Side-chain replacements in a minibinder against a DUF2267 domain-containing protein

The target was a DUF2267 domain-containing protein from Candidatus Dojkabacteria bacterium.

Target sequence: MTDNSLKQQSPQDNRAAQLREDLQQKIVDIITHKLESGEMTEERAKSIAKMTLAKLPEGISYNELMKVVPTIDHEFEELHNAVLPIVVDYQQKIESQIQSKVSELMKQRKYADALILAKQAIEFESKLRPDKSKPSHNE

Starting minibinder sequence: SAEEVLRQIKFQLEILMASSKKNPRARRLVRELREAVEEYFRRPSSRIRRNVVVLILELAILGGISEEEFEELHDKVIEFFRERARE

In silico complex, binder last:
């Protein structure tokens, strides 16, 4: 009945725990600096802490973490610099996986399929650009 | 009174200390918070007040306490600041 087997996690889950810890520390650093400088109210800092508790629970899986992290700076723009490196790294990982599949298709001489996949990746990347991640009404 | 609210905060911190037996960071933060609220009671200042607020936020984000525990502690500390300012 012990939970030892439940404590052994995949390498991806171990990475998620470390990433969560690093993100939490960055959030604390941002809040602390801005409270000390007067740039942030205590009410705003409480709201950020509350969001962090709700969105970054202990034991969060990598997949759930990657769903949550891009949303953190939507309401709290102060956290942009903590979020951006994680989102960029994730985007680069996805692009690398897609490029590997494109290369495989090219080796199989499935050039039309490779082009379709490459175009889909370009479309995905343009939706996730930091300054253009939110659609404006003029598009 | 401020002293009565301080006793309630210290009781809450004892509960958090007991539930954090396996979390050295949480236990350290709880001890630091207890010392900071005691110091604010003796010698109120904006610097000590800010330190108390920072410690509560650190405990919430890094210390593994529940949202309910965070909200209750934060509310009680705000009440404590208010009561001490009246004295």
């Amino acid at each position: 009945m012990t939970d030892n087997s439940l404590k052994q996690q995949s390498p991806q889950d171990n990475r998620a725990a470390q990433l969560r810890e690093d993100l939490q520390q960055k959030i604390v650093d941002i809040i602390t600096h801005k409270l000390e400088s007067g740039e942030m109210t205590e009410e705003r800092a409480k709201s950020i802490a509350k969001m962090t508790l709700a969105k970054l629970p202990e034991g969060i899986s990598y997949n759930e973490l990657m769903k949550v992290v891009p949303t953190i700076d939507h309401e709290f723009e102060e956290l942009h610099n903590a979020v951006l490196p994680i989102v960029v790294d994730y985007q680069q990982k996805i692009e690398s996986q897609i490029q590997s599949k494109v290369s495989e298709l090219m080796k199989q001489r499935k050039y039309a399929d490779a082009l379709i996949l490459a175009k889909q990746a370009i479309e995905f990347e343009s939706k996730l650009r930091p300054d253009k991640s939110k659609p404006s009404h003029n598009e | 009174s401020a002293e009565e609210v301080l006793r309630q905060i210290k009781f809450q911190l004892e509960i958090l200390m007991a539930s954090s037996k396996k979390n050295p960071r949480a236990r350290r933060l709880v001890r630091e918070l207890r010392e900071a609220v005691e110091e604010y009671f003796r010698r109120p200042s904006s610097r000590i007040r800010r330190n108390v607020v920072v410690l509560i936020l650190e405990l919430a984000i890094l210390g593994g306490i529940s949202e309910e525990e965070f909200e209750e502690l934060h509310d009680k500390v705000i009440e404590f600041f208010r009561e001490r300012a009246r004295e």

All structures and binding outcomes described here were predicted computationally, and none was measured by experiment.

(1) The first variant carried R49->D in helix 3 of the binder, where the arginine formed a salt bridge with target E42. Predicted binding deteriorated sharply, and the starting design remained the running best. The variant could not be placed reliably on the target. The likely cause was charge reversal, which would exchange an attraction to E42 for repulsion between two carboxylates.

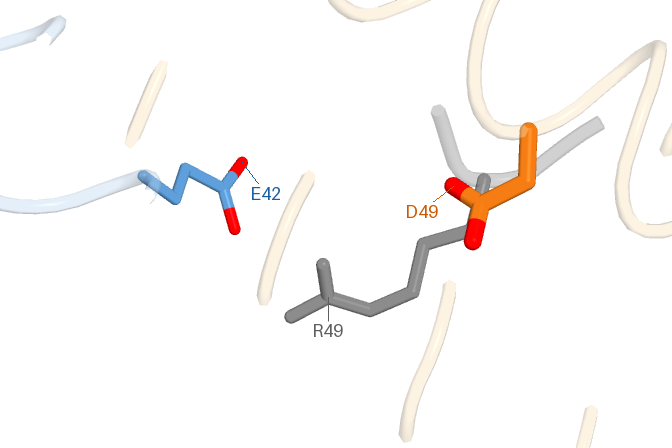
Close-up of R49->D beside target E42, with the old side chain in gray, the new one in orange and the target residue in blue. Only one of the repeated predictions is pictured each time, with dashes for its possible hydrogen bonds; the text goes by what most predictions agree on, which may be fewer bonds.

(2) F70->W altered a helix 4 residue whose ring lay against target K46, A49, K50 and L53. When introduced into the binder, it greatly impaired modelled binding and was not kept. No dependable bound arrangement emerged. The surface formed by alanine, leucine and the aliphatic stems of the lysines may have been too confined for the larger indole.

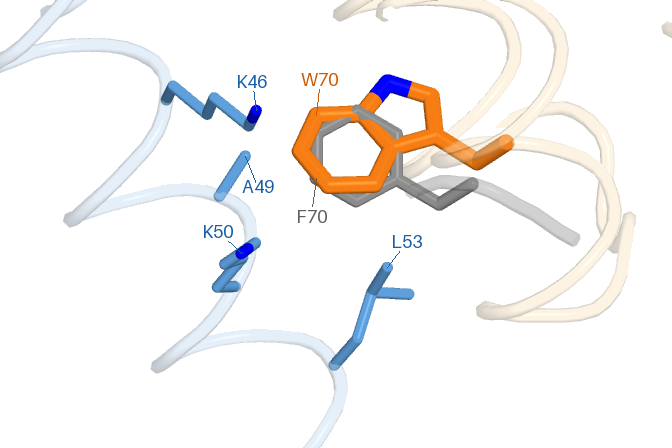
F70->W with target K46, A49, K50 and L53.

(3) F70->M exchanged the same ring, with its contacts to target K46, A49, K50 and L53, for a flexible hydrophobic chain. Given this replacement, the expected binding was much diminished, and F70 stayed. The binder's position was again uncertain. Since neither tryptophan nor methionine could stand in, the site probably depended on the particular size and flat shape of the phenyl ring.

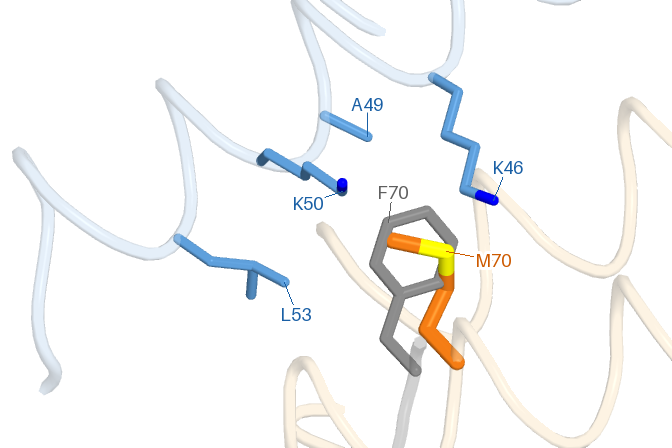
F70->M with target K46, A49, K50 and L53.

(4) I78->M changed a helix 4 residue that had no persistent contact with the target. With methionine in place, the binder was predicted to bind better, and this variant became the running best. M78 also made no lasting contact, so the interface did not explain the gain. An indirect effect on the packing of the binder's own helices was one possibility.

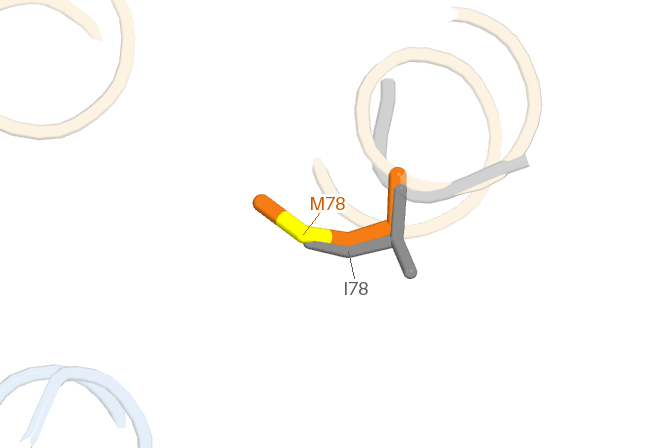
I78->M, with no target residue near enough to be drawn.

(5) V53->T put a hydroxyl in place of a methyl group on a helix 3 valine that rested against target E42. For this variant, computed binding deteriorated, and valine was retained. T53 still lay against E42 and added a hydrogen bond to it. That bond may not have repaid the cost of stripping water from the polar groups and giving up nonpolar surface.

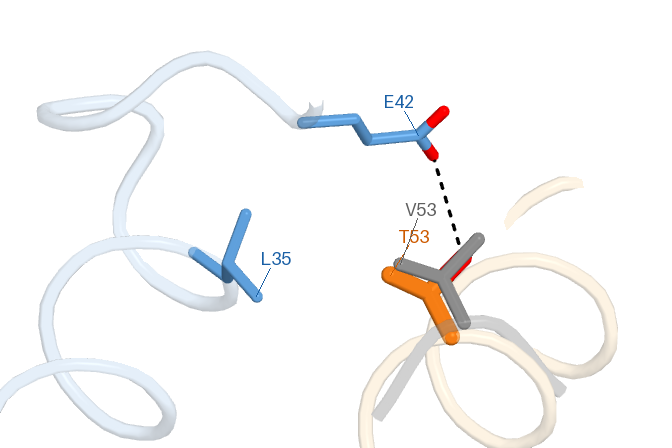
V53->T beside target L35 and E42.

(6) R49->E replaced the helix 3 arginine that paired with target E42, this time with a side chain one methylene longer than aspartate. The replacement severely impaired predicted binding and was discarded. As with aspartate, no well-defined complex was obtained. The agreement between the two acids suggested that negative charge was unsuitable opposite E42, although neither variant separated repulsion from loss of the salt bridge.

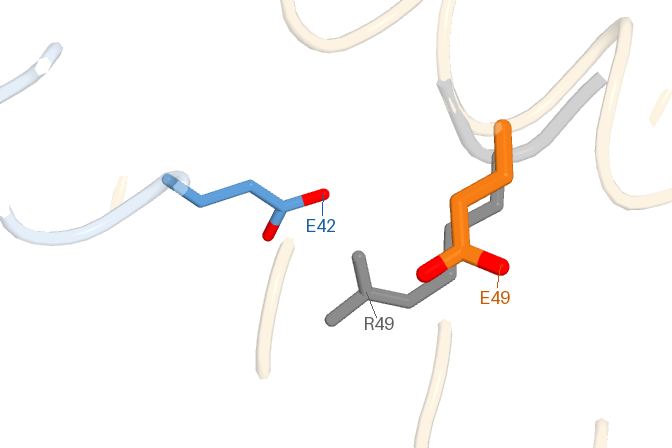
R49->E beside target E42.

(7) E58->L removed the charge from a helix 3 residue that lay against target V28 in the running best. The expected binding was essentially unaltered, and E58 was kept. Leucine made the same contact with V28. The methylene groups of glutamate presumably already supplied what packing this position could offer, leaving little for a more hydrophobic residue to add.

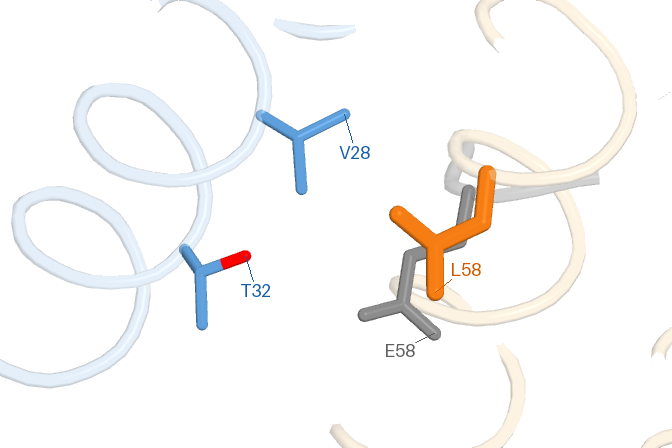
E58->L near target V28 and T32.

(8) R25->D changed the helix 2 arginine that formed a salt bridge with target E21. With aspartate in place, the binder was predicted to bind far worse, and the running best stood. The variant had no trustworthy placement on the target. A short acidic side chain could not maintain the pairing and would probably repel E21, much as acids at binder position 49 appeared to repel target E42.

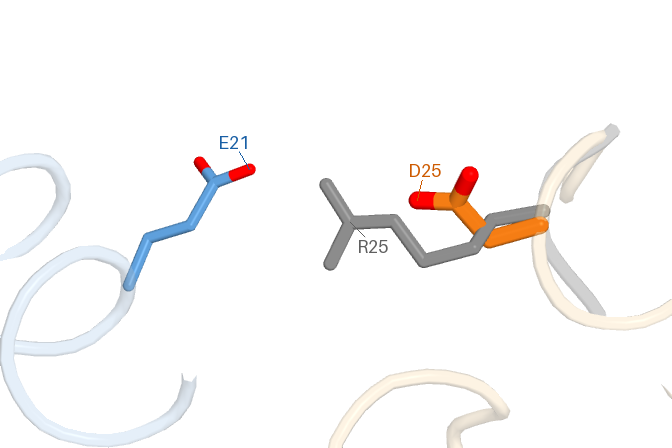
R25->D laid onto the earlier design's pose, with target E21.

(9) I61->Y altered a helix 3 residue that contacted target Q24, V28, A49 and T52 and also made a backbone hydrogen bond to Q24. For this variant, modelled binding deteriorated greatly, and I61 was retained. The prediction did not settle on a credible complex. Isoleucine was closely surrounded by target residues, and the long, rigid, hydroxyl-tipped ring of tyrosine probably could not fit among them.

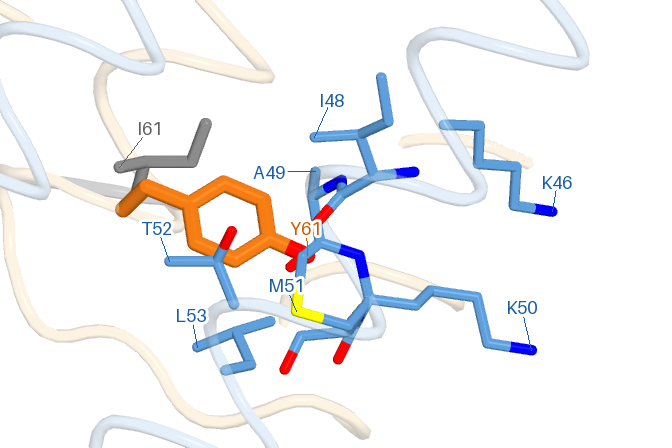
I61->Y laid onto the earlier design's pose, with target residues including A49, T52 and L53.

(10) V54->A shortened a helix 3 side chain that sat against target T32. When introduced into the binder, it improved predicted binding and was carried forward alongside M78. A54 only grazed target T32 and L35, so added contact did not account for the gain. Alanine favors helices more than the beta-branched valine does, and it may have stabilized helix 3 or let it settle more easily against the target.

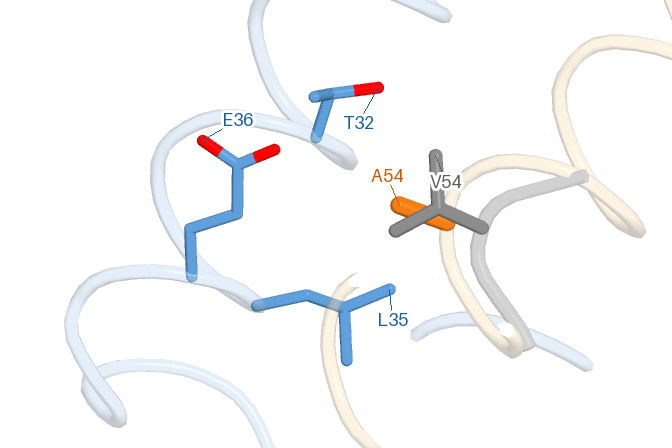
V54->A near target T32, L35 and E36.

(11) L57->V placed a smaller branched residue in helix 3, where leucine had contacted target A45. Given this replacement, the expected binding was improved, and the variant became the running best. V57 touched target I31 and A49 as well as A45. The more compact side chain apparently nested better in this hydrophobic patch, enough to outweigh the lower helix propensity of valine.

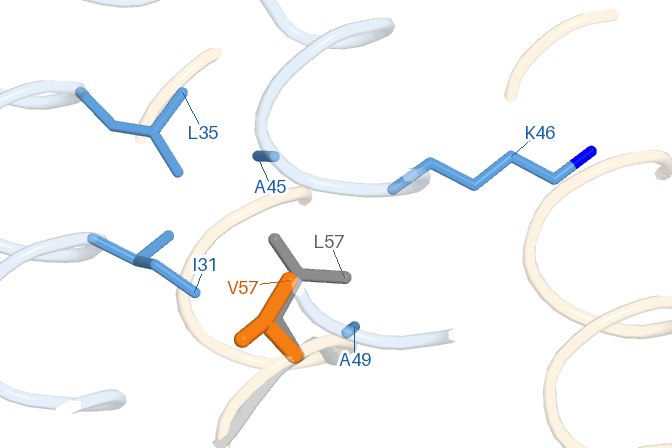
L57->V among target I31, L35, A45, K46 and A49.

(12) L62->Q introduced an amide at a helix 3 position where leucine lay across target Q24, Q25 and V28. With glutamine in place, computed binding was far worse, and L62 stayed. Q62 formed a hydrogen bond to Q25 and still touched Q25 and V28, but it lost Q24; elsewhere, binder E67 gained contact with target K50. As at binder position 53, a new hydrogen bond seemed poor compensation for nonpolar packing, here beside the hydrophobic V28.

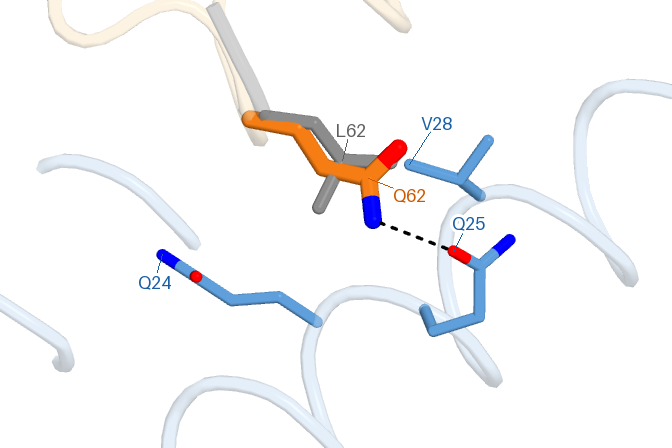
L62->Q with target Q24, Q25 and V28.

(13) H74->W enlarged a helix 4 ring that rested on target K46. For this variant, predicted binding improved, and W74 entered the running best. The tryptophan contacted target E42 as well as K46. Binder R50 gained contact with target E36 while losing its packing against target L35 and its hydrogen bond to that residue's backbone, and binder V57 lost contact with target A45. The broad indole probably helped by covering the aliphatic portions of E42 and K46, although the accompanying shifts may also have mattered.

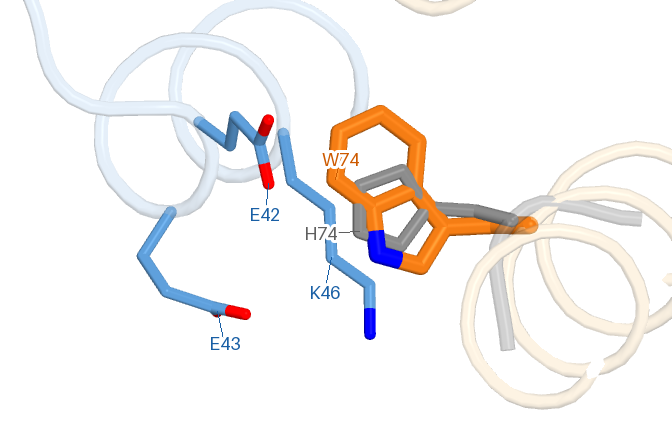
H74->W beside target E42, E43 and K46.

(14) E67->F replaced a helix 4 glutamate that only brushed target K50 and L53. It had no appreciable effect on modelled binding and was not adopted. F67 made fuller contact with both residues, and binder R50 regained its hydrogen bond to the backbone of target L35, but binder E71 no longer packed against target K50. These changes may have offset one another, or the position may have been too peripheral to contribute much.

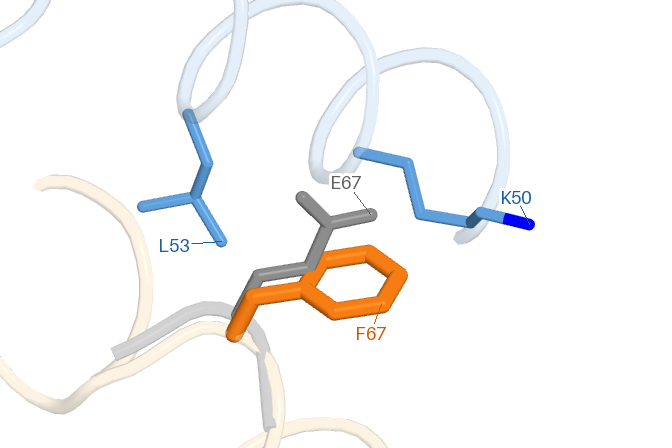
E67->F beside target K50 and L53.

(15) I61->L moved the branch point of the helix 3 residue that touched target Q24, V28, A49 and T52 and made a backbone hydrogen bond to Q24. The expected binding was about the same, so isoleucine remained. L61 kept target V28 and T52, reached target I27 and L53, and lost the interactions with Q24 and A49. Taken with the tyrosine result, this suggested that the site tolerated a different shape provided the residue stayed aliphatic and of similar volume.

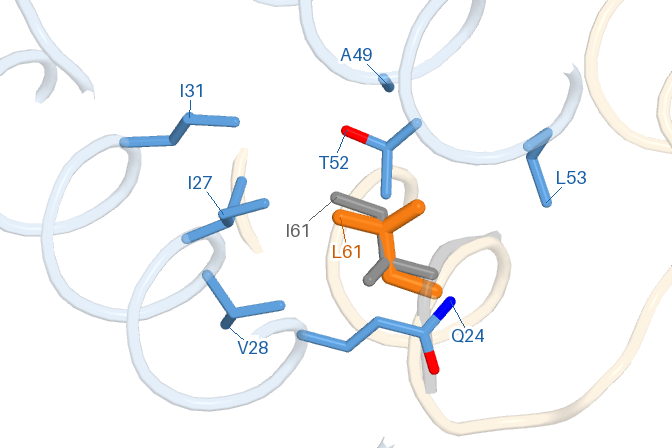
I61->L among target Q24, I27, V28, I31, A49, T52 and L53.

(16) V53->L lengthened the helix 3 valine, which by then contacted target L35 and E42. With leucine in place, the binder was predicted to bind about equally well, and the running best was unchanged. The leucine kept E42 but lost L35, while binder E67 gained contact with target L53 and binder D75 formed a salt bridge with target K46. Because threonine had fared worse, nonpolar character appeared to matter more here than exact size.

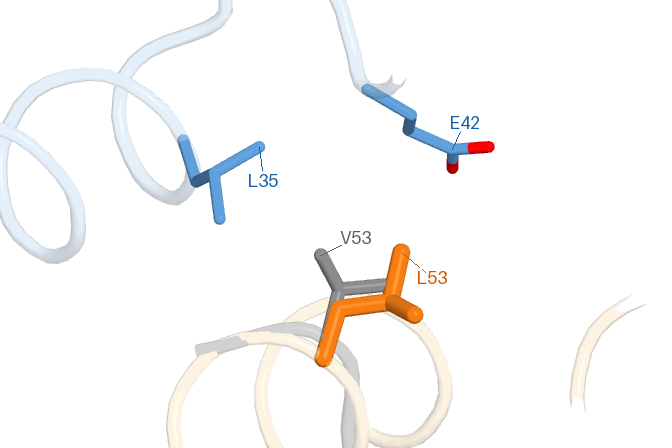
V53->L beside target L35 and E42.

The best design overall carried I78->M + V54->A + L57->V + H74->W. Its predicted binding was far better than that of the starting design, and its interface was modelled with confidence.

Final sequence: SAEEVLRQIKFQLEILMASSKKNPRARRLVRELREAVEEYFRRPSSRIRRNVVALIVELAILGGISEEEFEELWDKVMEFFRERARE

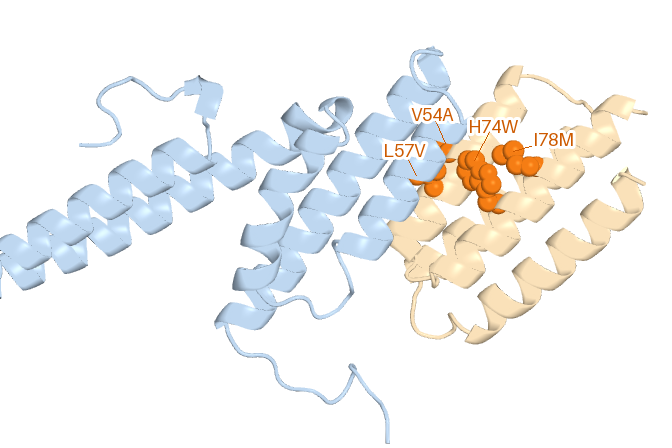
The whole final complex, with the target in pale blue, the binder in pale orange and the side chains that differ from the start as orange spheres.

The predictions favored a binder that met the target's helices with a compact nonpolar face on helix 3. This meant isoleucine or leucine at position 61 against target V28 and T52, leucine at 62 across target Q24, Q25 and V28, and valine or leucine at 53 beside target E42. Smaller residues were preferred at 57, where valine met target I31 and A49, and at 54, where alanine lay against target T32 in the final complex. On helix 4, the predictions favored phenylalanine at 70 against target K46, A49, K50 and L53, and tryptophan at 74 over target E42 and K46. Methionine was preferred at 78 for reasons the contacts did not reveal.

Around this core, binder R25 and R49 paired with target E21 and E42, and binder E71, which was never varied, paired with target K46 and K50. The predictions disfavored acidic residues at binder positions 25 and 49, tyrosine at 61, and tryptophan or methionine at 70. They also disfavored the polar replacements at 53 and 62, even though each added a hydrogen bond. Greater hydrophobicity at 58 or 67 was tolerated but brought no predicted gain.